# Variants of an antibody Fv against a DUF2969 family protein

The target, a DUF2969 family protein: MSKKNKAVEVDIIETDRHKGDQVDLEVKVKKKTIGQIQKKPGQNQVSALMSSGKKRQVKSVDEAIQAIIAEYNLHDL

The starting Fv, numbered sequentially along its heavy and light chains: VH: QVQLVQSGAEVKKPGASVKVSCKASGYTFLNYAINWVRQAPGQGLEWMGEIIMNADLTYYDEKFQGRVTMTRDTSISTAYMELSRLRSDDTAVYYCARNSWDEGGSFAYWGQGTTVTVSS VL: DIQMTQSPSFLSASVGDRVTITCRASQSINDLLAWYQQKPEKAPKRLIYKASNLDSGVPSRFSGSGSGTEFTLTISSLQPEDFATYYCQQLDLDPSTFGQGTKLEIK

The two are predicted to dock like this:
């Protein structure tokens, strides 16, 4: 099994700011936060904050998770 | 030793499509992303989008959304950019560039450029 | 989108001069800024990454500084081979954007 293709187990944790239509999530690997996901009420786009500090605007929480994991795998390999 | 070698110049008519290739060597292809940047004659640099190889994820500038497709073939370490419904203002040099994750995502390596001319 | 404004757009200077090119972001980009040099009919060449880190093989007369919204590229003693166009790039938010460029001519 190639290490660069290995599935990464992640925890998706709601922060105290995650209420109602506000999305506010932390993405963790082994209790280390590797990214954050935010969506303000009434907005279509989801903001992904990468471990590098880069931000990406994506269409869904699932896409934000994918982006964060992909960058984490490349950074820590 | 890192190299990005692009396909040759193209002349196209309005309404056609063009597909530019970018063959990578000297590094592990799946560990990085390829970005596409264009430069119209006498103009500055314009980012078009990025493809992340390990996840086949693409990010496009909205102005190209619906006309641009970025793909890769990992068996030959090659990235592609296809731009459809070409217009005369798509005349430009098209570059591929490899990012460097630990260096703010900036572009340490560039292809030589591919001139695309769109004329009737 | 984040707009990057370079100044000056055009600069004429003599060999040996100290040259400073500035780049302003429309919002904070932290240190996620790179500088590139481009000569006619050539691909851009990276000079600086993360605002202040000199790329390998780039002469030490080049330096970068700044964070947030204001950034500078400095050439401490201009050489004839520094005739080129210089671009800044923000890498904080998609779409990534470049400044409009600064064309540097040697007198």
């Amino acid at each position: 099994m190639s290490k660069k293709n290995k599935a990464v187990e992640v925890d998706i944790i709601e922060t105290d700011r995650h209420k109602g239509d506000q999305v506010d999530l932390e993405v963790k690997v082994k209790k280390k936060t590797i990214g954050q996901i935010q969506k303000k009420p009434g907005q279509n786009q989801v903001s992904a904050l990468m471990s590098s500090g880069k931000k990406r605007q994506v269409k869904s929480v699932d896409e934000a998770i994918q982006a964060i994991i992909a960058e984490y795998n490349l950074h820590d390999l | 030793q890192v190299q990005l070698v692009q396909s040759g110049a193209e002349v196209k008519k309005p309404g056609a499509s063009v597909k530019v290739s970018c063959k990578a060597s000297g590094y592990t292809f799946l560990n990085y992303a390829i970005n596409w940047v264009r430069q119209a004659p006498g103009q500055g640099l314009e980012w078009m989008g990025e493809i992340i190889m390990n996840a086949d994820l693409t990010y496009y500038d909205e102005k190209f959304q619906g006309r641009v497709t970025m793909t890769r073939d990992t068996s030959i370490s090659t990235a592609y950019m296809e731009l459809s419904r070409l217009r005369s203002d798509d005349t430009a040099v098209y570059y591929c560039a490899r990012n460097s994750w630990d260096e703010g995502g900036s572009f340490a390596y560039w292809g030589q450029g591919t001139t695309v001319t769109v004329s009737s | 989108d984040i707009q990057m404004t370079q100044s000056p757009s055009f600069l004429s200077a003599s060999v040996g001069d100290r040259v400073t090119i500035t780049c302003r972001a429309s919002q904070s980009i932290n240190d996620l800024l790179a500088w590139y040099q481009q000569k006619p009919e050539k691909a851009p060449k990276r000079l600086i990454y993360k605002a202040s880190n000199l790329d390998s093989g780039v002469p030490s007369r080049f330096s970068g500084s700044g964070s947030g919204t204001e950034f500078t590229l400095t050439i401490s003693s201009l050489q004839p081979e520094d005739f080129a166009t210089y671009y800044c790039q923000q890498l904080d938010l998609d779409p990534s954007t470049f400044g409009q460029g600064t064309k540097l001519e040697i007198k």

Every structure and outcome here was computed, and none was checked by experiment.

## 1. Heavy S100N and W101Y

With heavy S100N and W101Y, the binder was predicted to bind the target more readily. In CDR-H3, W101 had rested against target E71, L74 and H75. Tyrosine kept E71 and L74 and added a hydrogen bond to target R56, while position 100 had no consistent contact before or after. Because the substitutions came together, neither could take the credit alone. This mutant became the current lead.

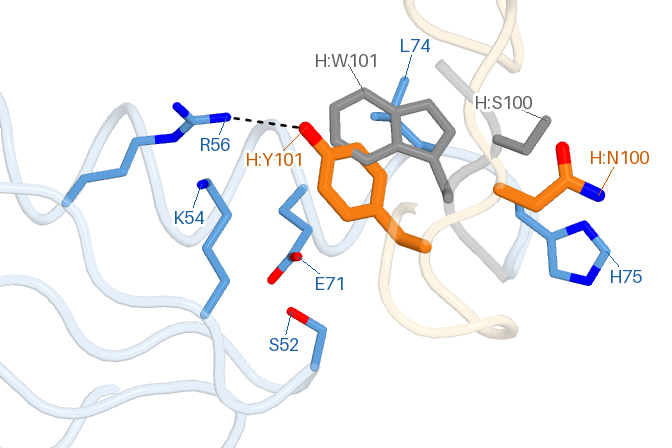
Heavy W101Y and S100N, with old side chains in gray, new ones in orange, and target residues including R56, E71, L74 and H75 in blue. The close-ups each come from a single predicted structure, whose polar contacts are dashed; a bond that most other predictions lack is treated as absent in the text.

## 2. Heavy Y101P

If tested, heavy Y101P was expected to come out about level with the current lead. Proline gave up the hydrogen bond to target R56 but still lay against E71 and L74, and heavy Y32 gained contact with target H75. Covering that patch seemed to matter more than the hydroxyl. Tyrosine stayed.

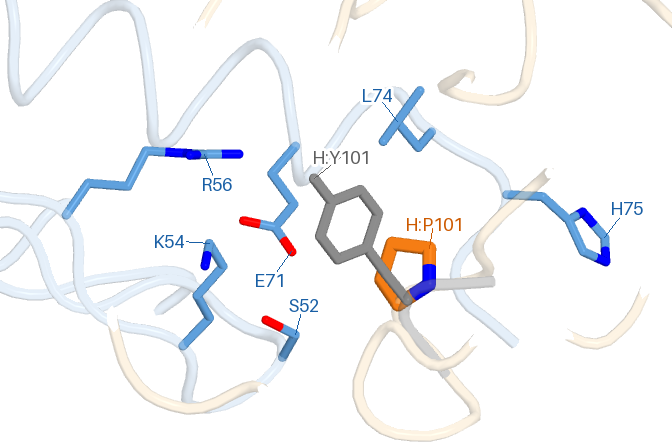
Heavy Y101P with target R56, E71, L74 and H75.

## 3. Light L32F

So, light L32F versus the current lead: predicted binding was far weaker. This CDR-L1 leucine had sat against target G53, and the mutant could not be placed reliably on the target. Glycine allows a close approach to the backbone, so a rigid ring may have been too bulky. Leucine was kept.

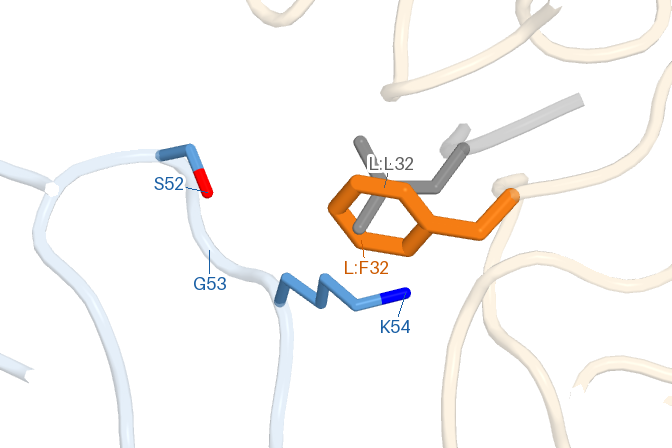
Light L32F with target S52, G53 and K54.

## 4. Heavy A33D

As for heavy A33D, it was predicted to bind far more loosely and was dropped. The CDR-H1 alanine had just grazed target L74, and with aspartate no dependable complex emerged. A likely reason was the cost of burying a charge beside a hydrophobic side chain.

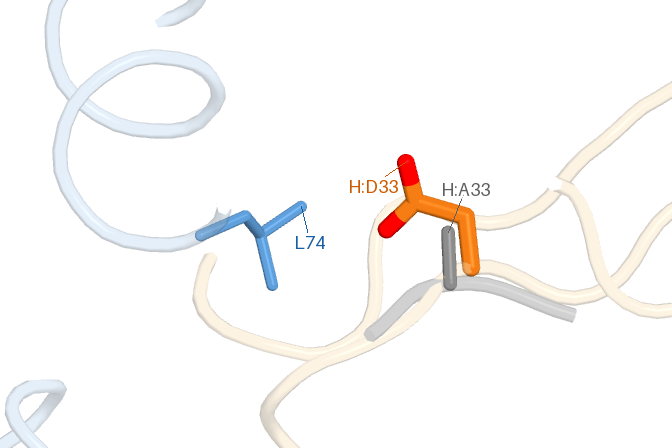
Heavy A33D with target L74.

## 5. Light D92N

Carrying light D92N, the binder was predicted to bind much as before. In CDR-L3, asparagine lost the salt bridge to target K55 but preserved the hydrogen bond between their backbones. The charge therefore looked dispensable, and the current lead stood.

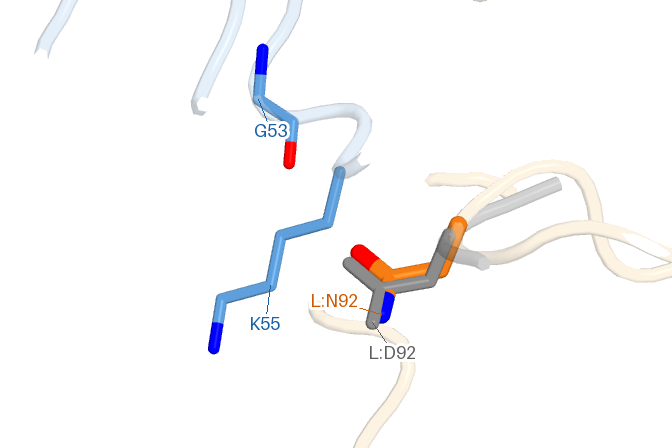
Light D92N with target G53 and K55.

## 6. Heavy D102K

In a test, heavy D102K was expected to finish ahead of the current lead. The CDR-H3 aspartate had hydrogen-bonded to target H75, but it also sat near the negative charge of target D76. Lysine only brushed H75, so why the gain? Probably relief from repulsion outweighed the lost bond. K102 was carried forward.

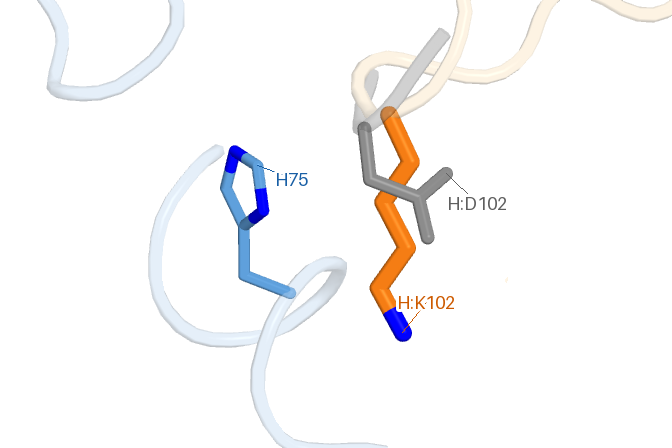
Heavy D102K with target H75.

## 7. Heavy Y59K and light D94W

Against the current lead, the mutant with heavy Y59K and light D94W was computed to bind far more weakly. Heavy Y59, in CDR-H2, had leaned on target R56, while light D94, in CDR-L3, had formed salt bridges with target K54 and R56. No trustworthy arrangement was found for the mutant. Removing an acid and adding a base plausibly clashed with this positive patch, though the effects could not be separated. Neither substitution was kept.

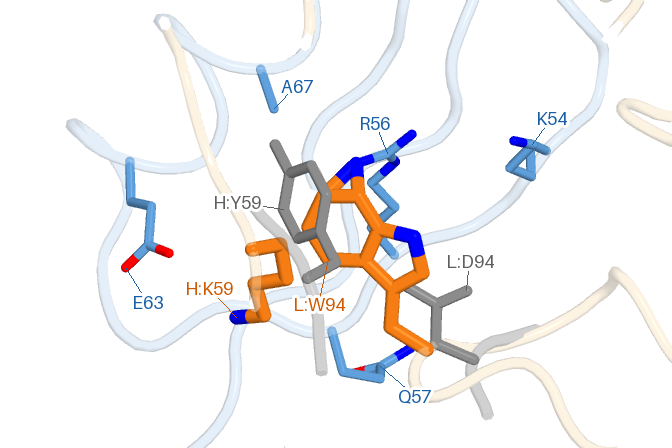
Light D94W and heavy Y59K with target K54, R56 and Q57.

## 8. Heavy I52L

As for heavy I52L, its predicted binding was much like the current lead's. Either isomer, at this CDR-H2 position, nestled against target A70 and L74. This hydrophobic spot apparently tolerated a shift in branching, and isoleucine remained.

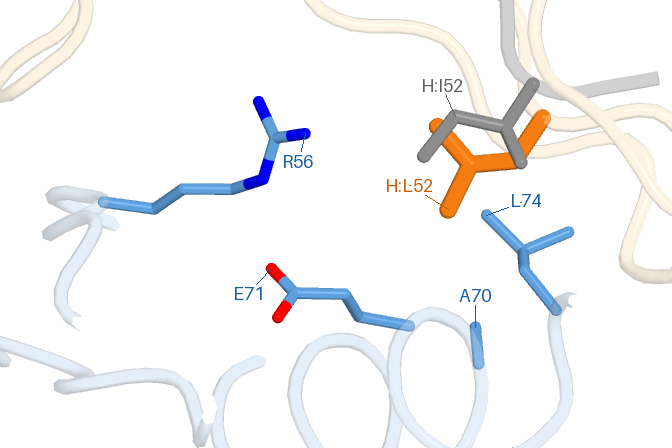
Heavy I52L with target A70 and L74.

## 9. Light D92Y

With light D92Y, the binder was predicted to engage the target more readily. The backbone hydrogen bond to target K55 survived, and the salt bridge gave way to tyrosine lying against that lysine. Elsewhere, heavy N54 gained a hydrogen bond to the backbone of target N73. Since asparagine had removed the charge without benefit, the gain plausibly came from the ring covering the lysine's hydrocarbon stem. This became the current lead.

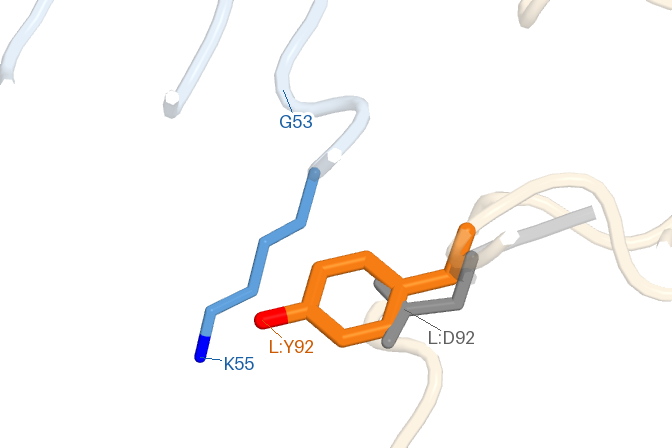
Light D92Y with target G53 and K55.

## 10. Light L32T

If tested, light L32T was expected to fall behind the current lead. Threonine no longer held contact with target G53, and the bond from heavy N54 to target N73 also disappeared. Taken with the larger loss from phenylalanine, this suggested a narrow size preference, with threonine too short to reach. Leucine stayed.

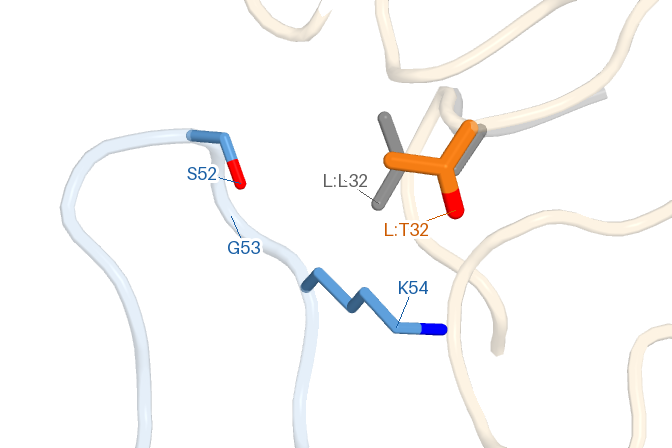
Light L32T with target S52, G53 and K54.

## 11. Light L93E

So, light L93E versus the current lead: they were predicted to bind about equally. The CDR-L3 leucine had rested on target K55, whereas glutamate only skimmed K54 and K55, forming no salt bridge. Heavy N31 and K102 gained contacts with target L77 and H75, respectively, while heavy N54 lost its bond to target N73. These shifts may have cancelled out, and the substitution was not kept.

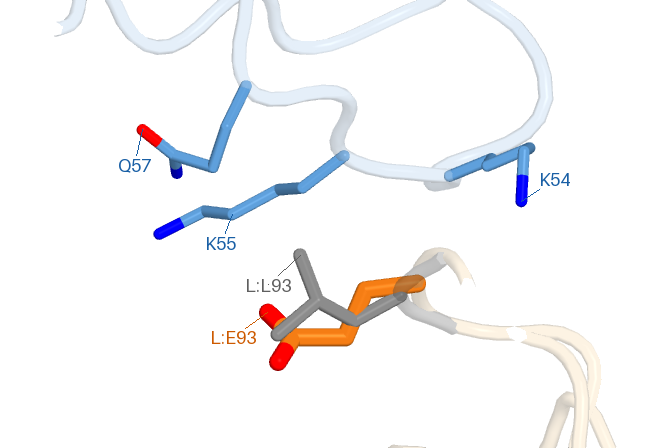
Light L93E with target K54, K55 and Q57.

## 12. Heavy Y32N

For heavy Y32N, modelled binding roughly matched the current lead, which stood. This CDR-H1 tyrosine had hydrogen-bonded to the backbone of target H75 and L77 and pressed against H75 and D76. Asparagine merely grazed target L74. The contacts did not explain why that loss cost so little.

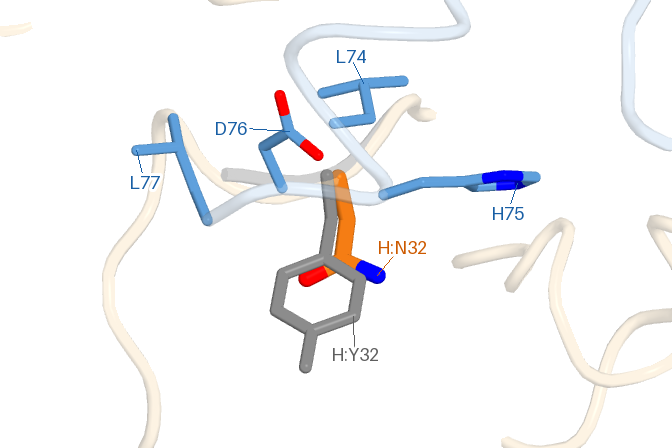
Heavy Y32N with target L74, H75, D76 and L77.

## 13. Heavy Y32T

Given heavy Y32T, the binder was again predicted to bind about as before. Threonine traded the tyrosine's contacts for glancing ones with target L74 and D76, and heavy N54 lost its bond to target N73. Perhaps the ring's hold on the target's tail was worth less than it looked. The current lead was unchanged.

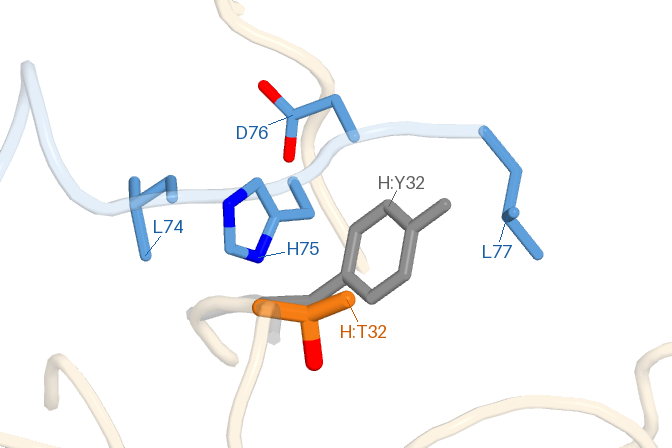
Heavy Y32T with target L74, H75, D76 and L77.

## 14. Heavy A55S

Put to a test, heavy A55S was expected to finish roughly even with the current lead. Like alanine, serine at this CDR-H2 position scarcely reached target A70, although heavy I52 lost its own contact with A70. There seemed to be room for a hydroxyl but no reward for it, so alanine stayed.

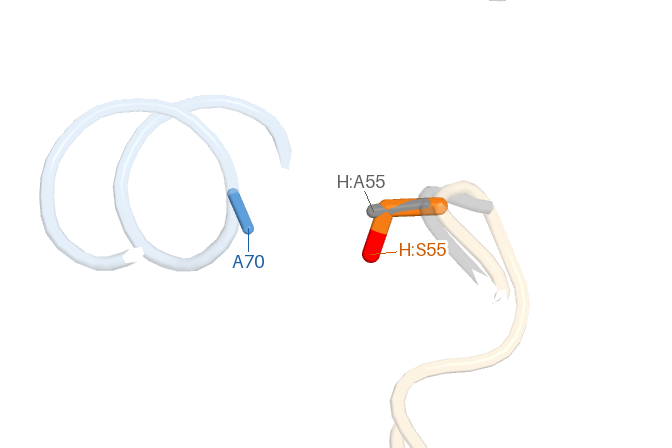
Heavy A55S with target A70.

## 15. Heavy N100R

Set beside the current lead, heavy N100R had about the same predicted affinity. In this background, N100 lay against target D76, and arginine instead hydrogen-bonded to the backbone of D76 and L77. The cost of ordering a long, flexible side chain may have offset those bonds. Asparagine was retained.

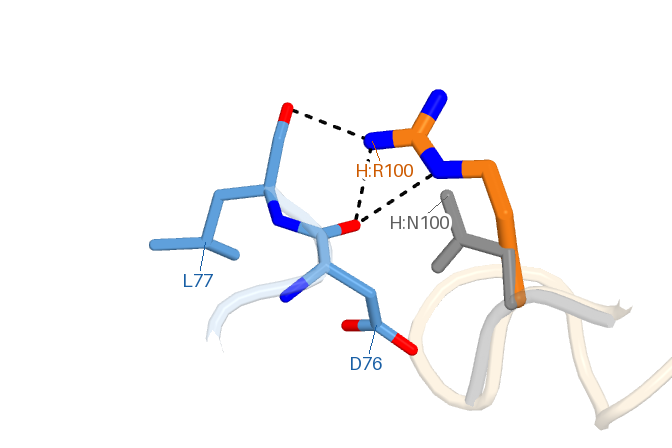
Heavy N100R with target D76 and L77.

## 16. Light D94Y

As for light D94Y, it was predicted to bind far more loosely and was dropped. Tyrosine could not reproduce the salt bridges to target K54 and R56, and no reliable binding mode emerged. Heavy Y59 was intact this time, so replacing light D94 was enough to do the damage, probably through lost charge, added bulk or both.

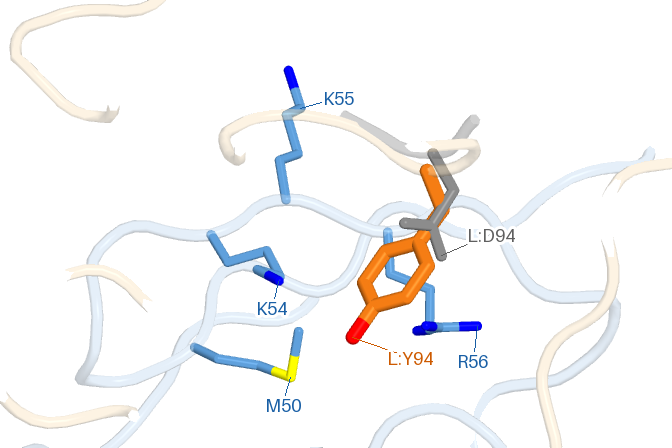
Light D94Y with target K54, K55 and R56.

## The overall best design

The best design was mutant 9, which combined heavy S100N, W101Y and D102K with light D92Y. Its predicted binding ranked far above the start, and its interface was modelled with confidence.

Its sequence: VH: QVQLVQSGAEVKKPGASVKVSCKASGYTFLNYAINWVRQAPGQGLEWMGEIIMNADLTYYDEKFQGRVTMTRDTSISTAYMELSRLRSDDTAVYYCARNNYKEGGSFAYWGQGTTVTVSS VL: DIQMTQSPSFLSASVGDRVTITCRASQSINDLLAWYQQKPEKAPKRLIYKASNLDSGVPSRFSGSGSGTEFTLTISSLQPEDFATYYCQQLYLDPSTFGQGTKLEIK

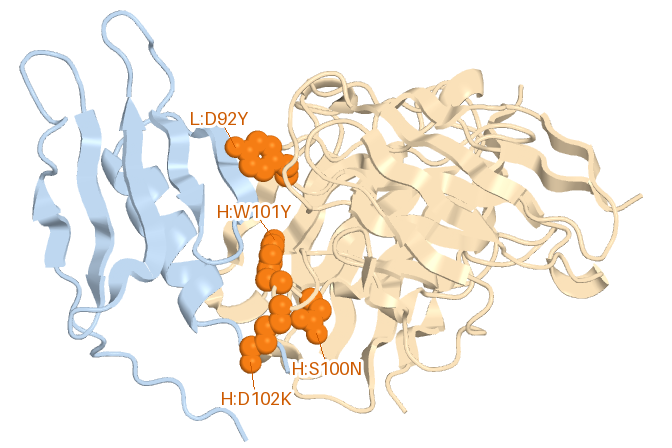
The whole final complex, with the target in pale blue, the binder in pale orange, and side chains that differ from the start as orange spheres.

## What this target wants from a binder

First, the predictions favored complementary charge. The target strand carrying K54 and R56 was met by light D94, with heavy E50 also pairing with R56, although E50 was never varied. Near target D76, lysine was preferred to aspartate at heavy 102.

Second, they favored a close fit: leucine at light 32 against target G53, an aromatic ring at light 92 along target K55, and small, uncharged alanine at heavy 33. Heavy 52 and 101 covered the area around target L74, the former accepting isoleucine or leucine and the latter tyrosine or proline. Heavy 32, 55 and 100 and light 93 tolerated the substitutions tried.

Finally, the predictions argued against trading light D94 for a bulky aromatic, placing an acid at heavy 33 or 102, or replacing light L32 with a larger ring or a shorter polar side chain.